Client: A tryptophan sits on a strand of my target, an ABM domain-containing protein from Chloroflexota, beside a mostly helical patch. How does a nanobody meet that surface?

The target sequence, possibly one domain of the protein, is: MYFGTVARLHLKPNMLDRFFAYGEEQQRRTDISGGVAMIVFQSDTDPLEIYLVVVAESEEQYRAQAASPEQHQEYLRMREMLQADPEWHDGQVLFAEFPPT

The starting nanobody is: QVQLQESGGGLVQAGGSLRLSCAASGHTVSDLHVGWFRQAPGKEREFVGAIRALSSSTSYADSVKDRFTISRDNAKNTVYLEMNNLKPEDTAVYYCAARFGFGVNLARPEDYAYWGQGTQVTVSS

Modelled complex:
Amino acid sequence: MYFGTVARLHLKPNMLDRFFAYGEEQQRRTDISGGVAMIVFQSDTDPLEIYLVVVAESEEQYRAQAASPEQHQEYLRMREMLQADPEWHDGQVLFAEFPPT
Amino acid sequence: QVQLQESGGGLVQAGGSLRLSCAASGHTVSDLHVGWFRQAPGKEREFVGAIRALSSSTSYADSVKDRFTISRDNAKNTVYLEMNNLKPEDTAVYYCAARFGFGVNLARPEDYAYWGQGTQVTVSS
Repeated sequence: MYFGTVARLHLKPNMLDRFFAYGEEQQRRTDISGGVAMIVFQSDTDPLEIYLVVVAESEEQYRAQAASPEQHQEYLRMREMLQADPEWHDGQVLFAEFPPT
Repeated sequence: QVQLQESGGGLVQAGGSLRLSCAASGHTVSDLHVGWFRQAPGKEREFVGAIRALSSSTSYADSVKDRFTISRDNAKNTVYLEMNNLKPEDTAVYYCAARFGFGVNLARPEDYAYWGQGTQVTVSS
């Protein structure tokens, strides 16, 4: 049902602050159709290694958003901060659980 | 608006070589993922290979790996498909296509927003 990706990113050494600013901008976006969750975490052993988890309501919505013209400029901006292409690991969400707050 | 035009198709004998061109206008081609697809009569459109935006990393279908090479010439705003050791089963109309965004899988035709009109490749035995 839910579908998404876990992406491993390798930032350029001088891009940490810029990447955090970019992430704050992305959190404010309201134009992402079908988005359910986004989790971004930093490796505890390598500060330039970032894991991005994106979840959409369906595979169809994920793939349409991933290939959309609207997302393209945001992807190019992110890519310029990376040492290499992201390692995308697309898949179906089998389990997701957050406790009540 | 991106426009794509294939060229370089033709008739070639088995074992021969051919280079296809995909000329882009209306957009800088190095900012796009570009895929090559082919379609033989009565068959579905099949992924051949792709080149990624910016990094120029390439991927290929198993059936053409080690025989076909994709490259990009930014000065000419053009992507090439170099085909070597051609076989009769490579006979098809070849299309280039442009895709936006991100993701690992560049082999899905439905993710591509712009398509060329195609160029015929015929490989005789």

Consultant: All structures and binding verdicts here are computed, and none has been tested by experiment. Numbering runs sequentially along each chain, with no antibody scheme. The tryptophan is the target's Trp88. The binder's CDR3 reaches it along with the target's Ala66, His72 and Tyr75, while CDR2 faces the target's Leu76, Arg79 and Asp85. Each candidate is made from the running best and compared with it.

Client: What does p.Leu54Arg do in CDR2?

Consultant: Predicted binding is stronger. Leucine rests against the target's Leu76 and Arg79. Arginine keeps the Leu76 contact, adds a backbone hydrogen bond with Arg79 and forms a salt bridge with the target's Glu80. Its long stem probably stands in for leucine while its tip reaches the acid. This becomes the running best.

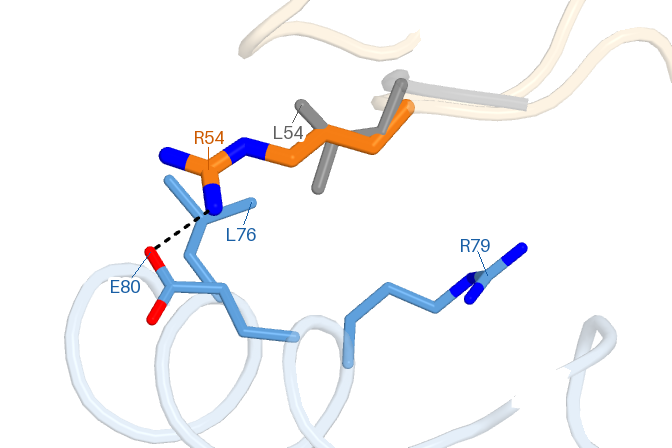
The p.Leu54Arg substitution beside Leu76, Arg79 and Glu80, with the old side chain gray, the new one orange and target residues blue. Throughout, dashed lines are the polar contacts of just the one model drawn; some don't hold up in repeat predictions, and the text doesn't count them.

Client: And p.Phe100Leu in CDR3?

Consultant: Predicted binding is much weaker. Phenylalanine lies against the target's Pro69 and His72, and with leucine the binder cannot be placed reliably. A flat aromatic face may suit those two rings better than a branched chain does.

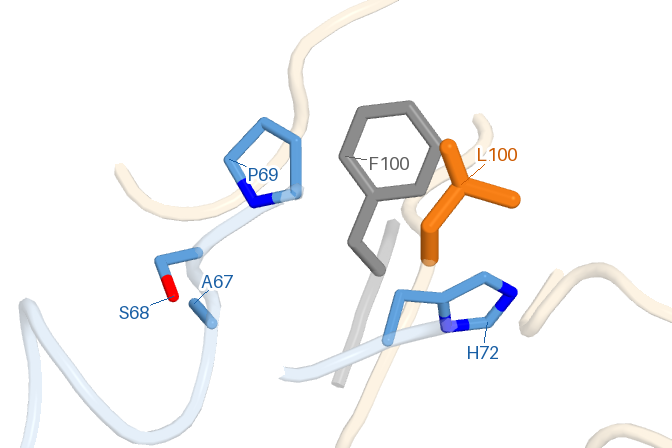
The p.Phe100Leu substitution overlaid on the earlier pose, near target residues Pro69 and His72.

Client: What about its neighbor, with p.Gly101Asp?

Consultant: That candidate is far less likely to bind, by the model. Glycine makes a backbone hydrogen bond to the target's His72, whereas the aspartate variant has no dependable pose. So close an approach may leave little room for a charged side chain.

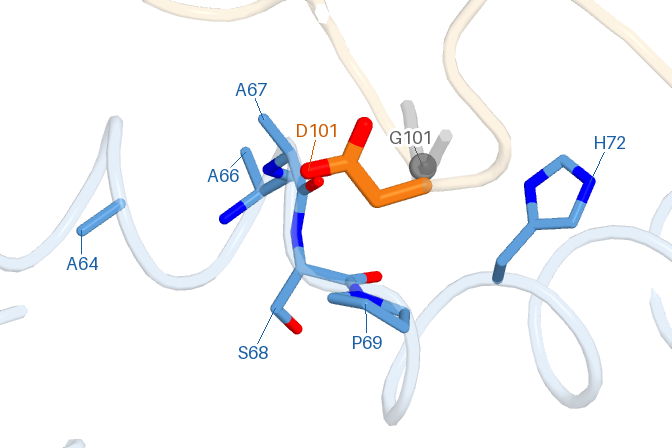
The p.Gly101Asp substitution overlaid on the earlier pose, near target residues Ala66, Ala67 and His72.

Client: How do p.Phe102Val and p.Asp111Asn fare together in CDR3?

Consultant: They make predicted binding much weaker. Phe102 nestles among the target's Tyr62, Ala66, Gln71, Tyr75 and Trp88, with a backbone-to-backbone hydrogen bond to Ala66, and Asp111 touches the target's Ala67. The variant docks differently, with Val102 against the target's Phe98 and Asn111 grazing its Pro100. Neither substitution can be blamed individually.

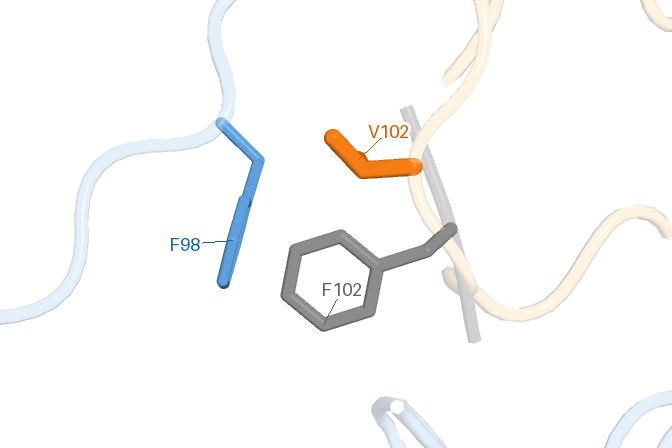
The p.Phe102Val substitution near the target's Phe98, with the old binder overlaid on the new pose.

Client: What happens with p.Gly103Pro, also in CDR3?

Consultant: By the model, it is more likely to bind. Glycine only brushes the target's Trp88, while proline contacts both Tyr75 and Trp88 and makes a backbone hydrogen bond to the latter. Its ring plausibly supplies nonpolar surface and stiffens the loop. The binder's His33 gains contact with Tyr75, and its Arg52 and Ser57 engage the target's Asp85, although its Phe102 loses side-chain contact with Tyr62 and Ala66. Pro103 joins Arg54 in the running best.

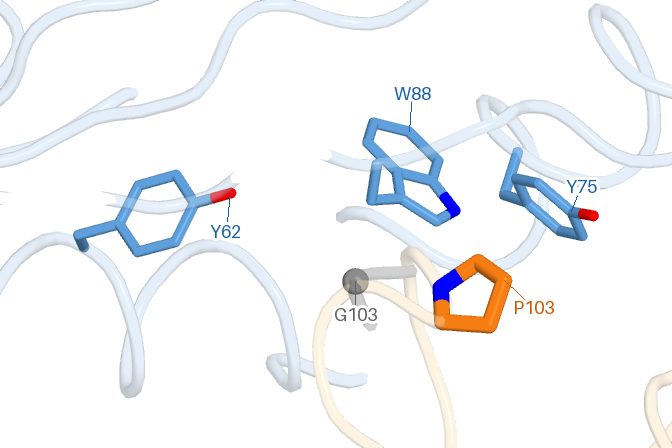
The p.Gly103Pro substitution with target residues Tyr62, Tyr75 and Trp88.

Client: Suppose p.Arg54Ile is combined with p.Pro103Val.

Consultant: Predicted binding becomes far weaker, and no convincing complex emerges. Isoleucine cannot form Arg54's salt bridge with the target's Glu80, and valine lacks the ring that Pro103 sets against the target's Tyr75 and Trp88. Either loss could matter.

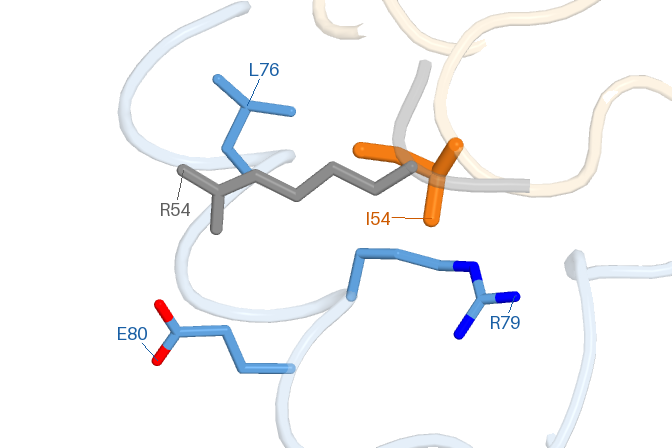
The p.Arg54Ile substitution beside target residues Leu76, Arg79 and Glu80.

Client: How does p.Phe102Arg compare?

Consultant: It is much less likely to bind, by the model. Arginine retains the backbone bond to the target's Ala66 and touches Ala66, Tyr75 and Trp88, but gives up phenylalanine's current contacts with Gln71, Glu74 and Met78. The binder's Pro103 also loses its hydrogen bond to Trp88, and its Val104 leaves Ala66. A charge is probably costly in this largely nonpolar pocket.

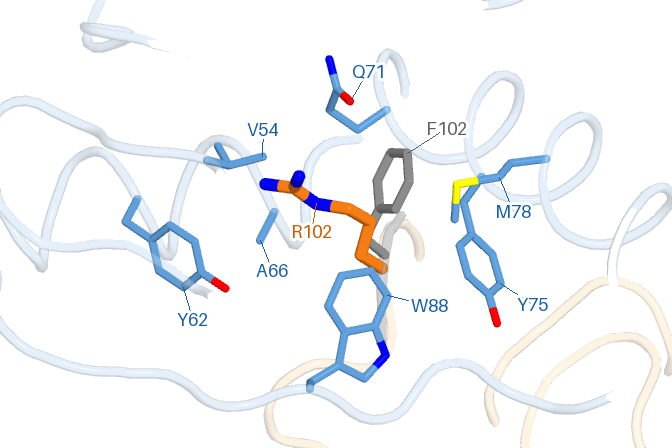
The p.Phe102Arg substitution among target residues including Ala66, Tyr75, Met78 and Trp88.

Client: In CDR1, what comes of p.His33Tyr?

Consultant: Much weaker predicted binding. Histidine leans on the target's Tyr75, and with tyrosine the binder's position becomes uncertain. The larger ring may crowd the interface or the binder's own loops.

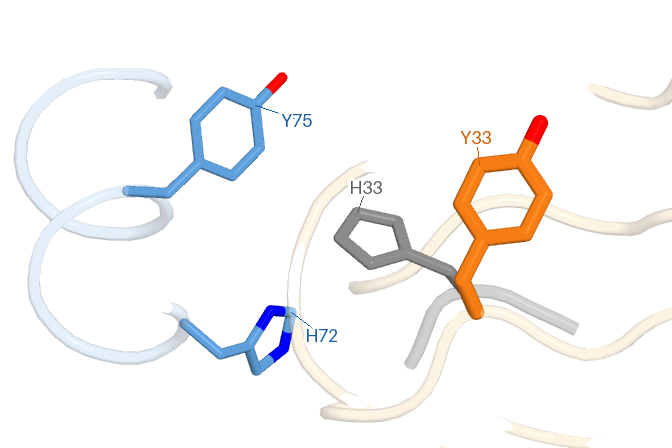
The p.His33Tyr substitution near target residues His72 and Tyr75.

Client: And p.Phe102Leu?

Consultant: Predicted binding is weaker. Leucine keeps the backbone bond to the target's Ala66 and touches Ala66, Gln71, Tyr75 and Trp88, but misses Glu74 and Met78. The binder also loses Arg52's contact with Asp85, Pro103's hydrogen bond to Trp88 and Val104's contact with Ala66. Being nonpolar appears insufficient here, so shape may matter too.

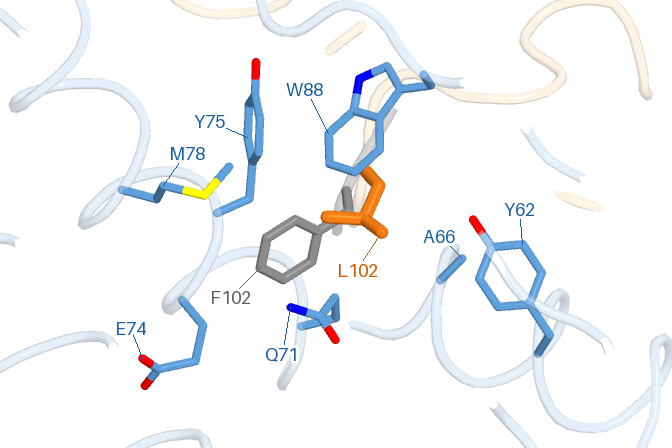
The p.Phe102Leu substitution among target residues including Ala66, Gln71, Tyr75 and Trp88.

Client: What of p.Ser57Ile in CDR2 with p.Arg108Lys in CDR3?

Consultant: The pair is far less likely to bind, by the model, and yields no trustworthy pose. Ser57 hydrogen-bonds to the target's Asp85, which isoleucine's side chain cannot do. Arg108 lies against the target's Arg63 despite their like charges, and lysine keeps that charge while changing the shape. Their effects cannot be separated.

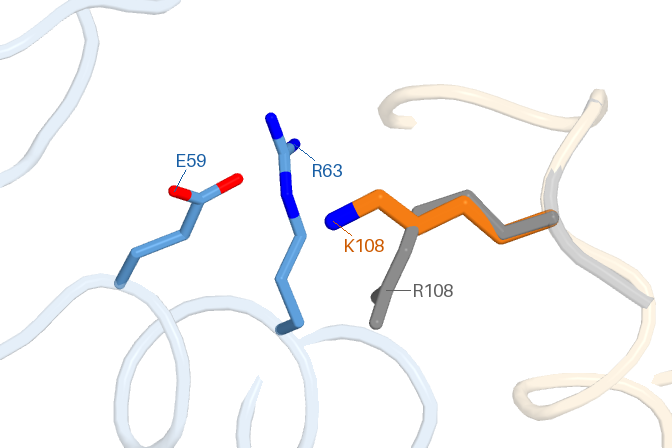
The p.Arg108Lys substitution overlaid on the earlier pose, near target residues Glu59 and Arg63.

Client: Does p.Leu32Ala in CDR1 change anything?

Consultant: Yes, predicted binding is much weaker, with no reliable placement. Leucine only skims the target's His72, so the contacts don't explain this. It may support the binder's own loop structure.

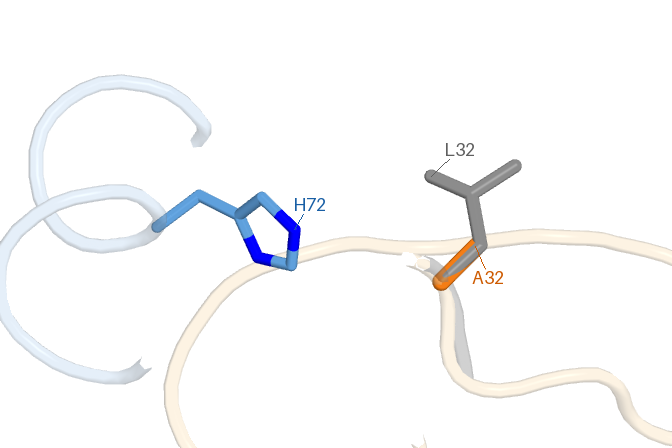
The p.Leu32Ala substitution overlaid on the earlier pose, near the target's His72.

Client: How about p.Arg54Asp with p.Arg108Gln?

Consultant: By the model, this candidate is much less likely to bind, and its docking is unresolved. Aspartate puts a negative charge where Arg54 pairs with the target's Glu80, which could cause repulsion. Glutamine removes the like-charge pairing with the target's Arg63, but any benefit from that is hidden in the combined result.

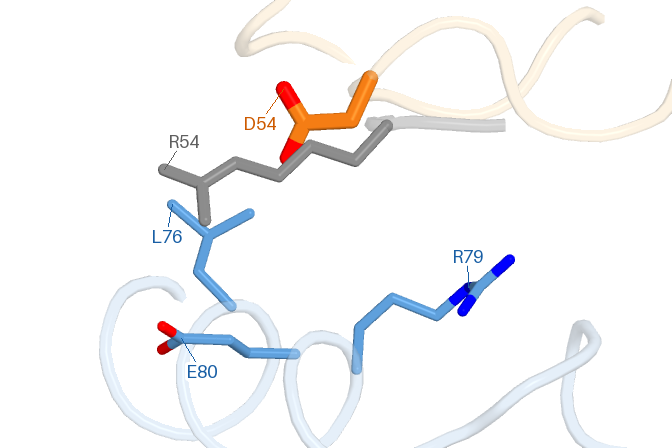
The p.Arg54Asp substitution beside target residues Leu76, Arg79 and Glu80.

Client: What do p.Ser55Asn in CDR2 and p.Phe102Val do together?

Consultant: They give stronger predicted binding. Asparagine preserves serine's hydrogen bond to the target's Asp85 and also reaches its Arg79. Valine keeps the backbone bond to the target's Ala66 and fits against Ala66, Tyr75 and Trp88, giving up Gln71, Glu74 and Met78. The binder's Asp31, His33 and Arg99 lose contact with Leu76, Tyr75 and Ala67, respectively. This candidate alone cannot apportion the credit, and both substitutions enter the running best.

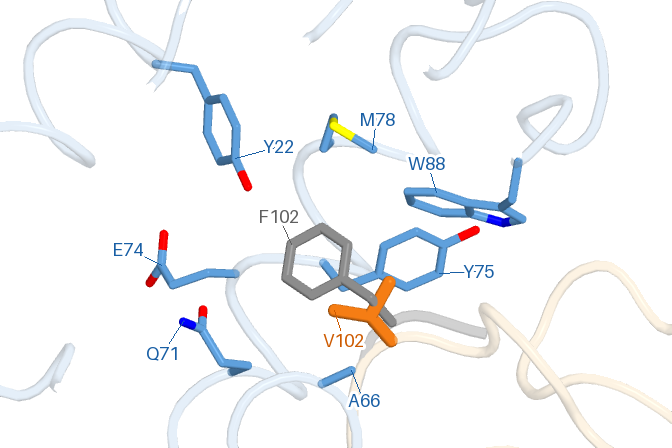
The p.Phe102Val substitution among target residues including Ala66, Tyr75 and Trp88.

Client: From there, what about p.Phe100Leu with p.Val102Phe?

Consultant: Predicted binding is far weaker, and no credible pose remains. The binder loses the ring that meets the target's Pro69 and His72, and puts a bulkier group where valine meets Ala66, Tyr75 and Trp88. This fits the earlier result for Leu100, though both substitutions may contribute.

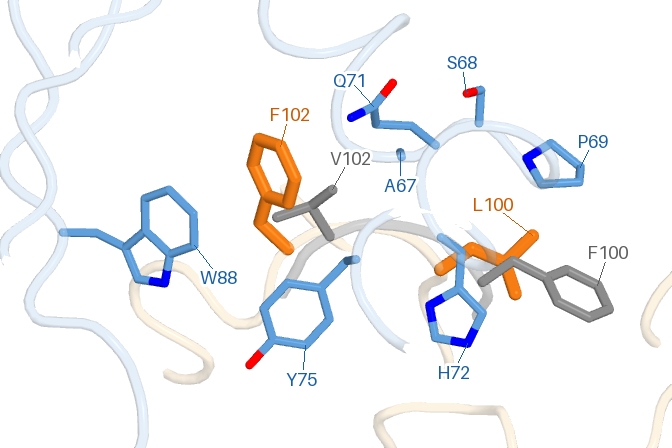
The p.Phe100Leu and p.Val102Phe substitutions with target residues including Pro69, His72, Tyr75 and Trp88.

Client: And p.Val102Phe alone?

Consultant: It is less likely to bind, by the model, so valine is favored in this background. Phenylalanine keeps the backbone bond to the target's Ala66 and regains Gln71, Glu74 and Met78, but lacks valine's side-chain contact with Ala66. The binder's His33 and Arg99 recover their contacts, and its Pro103 hydrogen-bonds to Trp88. Those gains don't explain the outcome. Since leucine fares worse than phenylalanine, valine's advantage may lie in branching close to the backbone rather than in smallness alone.

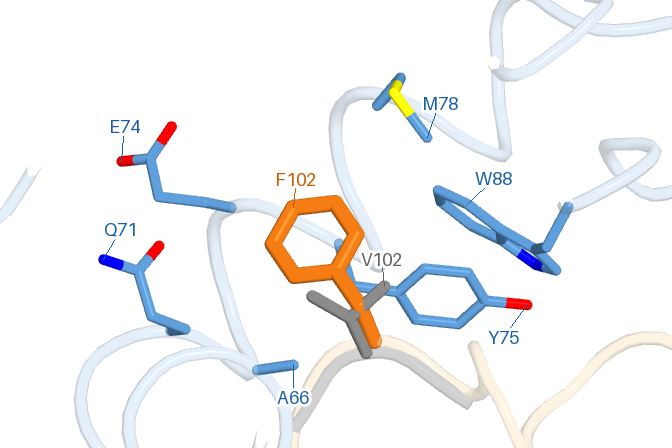
The p.Val102Phe substitution among target residues including Ala66, Gln71, Tyr75, Met78 and Trp88.

Client: What follows from p.Asn55Gly?

Consultant: Predicted binding gets much weaker. Asparagine touches the target's Arg79 and hydrogen-bonds to its Asp85, while glycine makes no lasting contact. The binder's His33 returns to Tyr75, apparently without compensating. A polar side chain seems valuable here, and glycine may also loosen the loop.

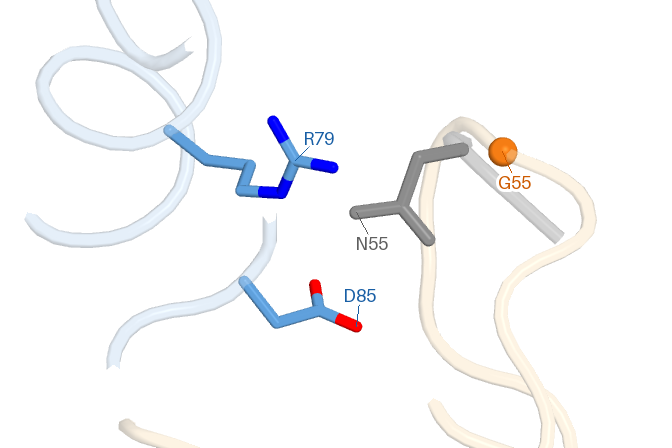
The p.Asn55Gly substitution near target residues Arg79 and Asp85.

Client: How does p.Ala53Gly in CDR2 do alongside p.Phe100Asn?

Consultant: That candidate is far less likely to bind, by the model, and cannot be positioned with confidence. Ala53 only grazes the target's His72 and Leu76, while Phe100 lies against its Pro69 and His72. Losing the aromatic ring is a plausible cause, but added flexibility in CDR2 could share the blame.

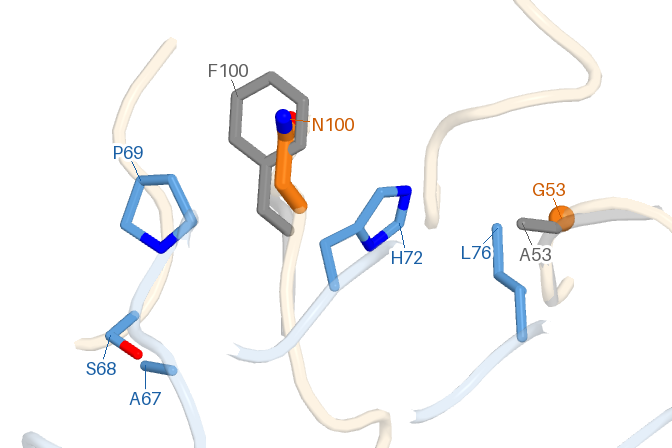
The p.Phe100Asn and p.Ala53Gly substitutions overlaid on the earlier pose, near target residues Pro69, His72 and Leu76.

Client: And p.Ser57Gly?

Consultant: Much weaker binding is predicted. Serine's hydrogen bond to the target's Asp85 disappears, and glycine holds no consistent contact in its place. The binder's Asn55 loses its bond to Asp85 too, suggesting that the two polar residues work together.

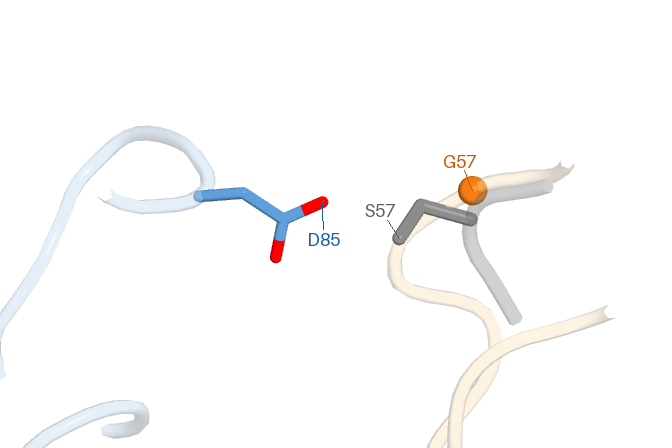
The p.Ser57Gly substitution near the target's Asp85.

Client: Which design is best overall?

Consultant: The one carrying p.Leu54Arg, p.Ser55Asn, p.Phe102Val and p.Gly103Pro. Its predicted binding is much stronger than the starting nanobody's, though the modelled interface is only moderately confident.

Its sequence is: QVQLQESGGGLVQAGGSLRLSCAASGHTVSDLHVGWFRQAPGKEREFVGAIRARNSSTSYADSVKDRFTISRDNAKNTVYLEMNNLKPEDTAVYYCAARFGVPVNLARPEDYAYWGQGTQVTVSS

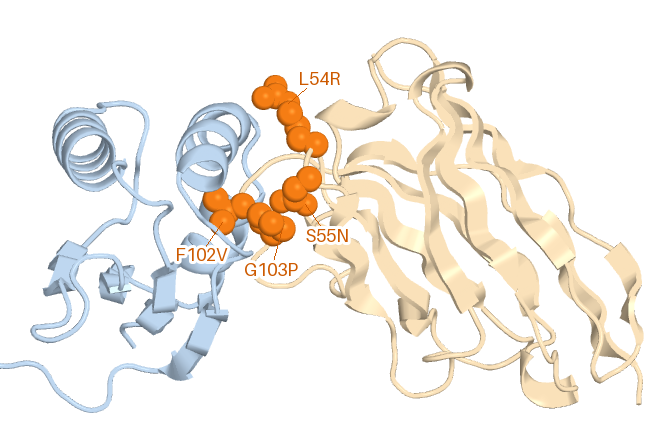
The final complex, with the target pale blue, the binder pale orange and side chains that differ from the start shown as orange spheres.

Client: So what does this target want from a binder?

Consultant: The predictions favor a shaped, nonpolar CDR3 beside a polar CDR2. In CDR3, that means aromatic Phe100 against the target's Pro69 and His72, and Gly101 with its backbone bond to His72. It also means compact Val102 and rigid Pro103, which with Val104 cover the target's Ala66, Tyr75 and Trp88. Valine's advantage appears only with Asn55 and Pro103 present, so it may depend on context.

In CDR2, they favor a long, positive side chain at 54, lying along the target's Leu76 and reaching its Glu80. Hydrogen-bonding side chains at 55 and 57 hold the target's Asp85, joined by a salt bridge from the binder's Arg52.

They disfavor losing the ring at binder position 100, aspartate at 101, arginine or leucine at 102, and glycine at 55 or 57. They also argue against shrinking Leu32 or enlarging His33 in CDR1, even though neither is a main contact in the final complex.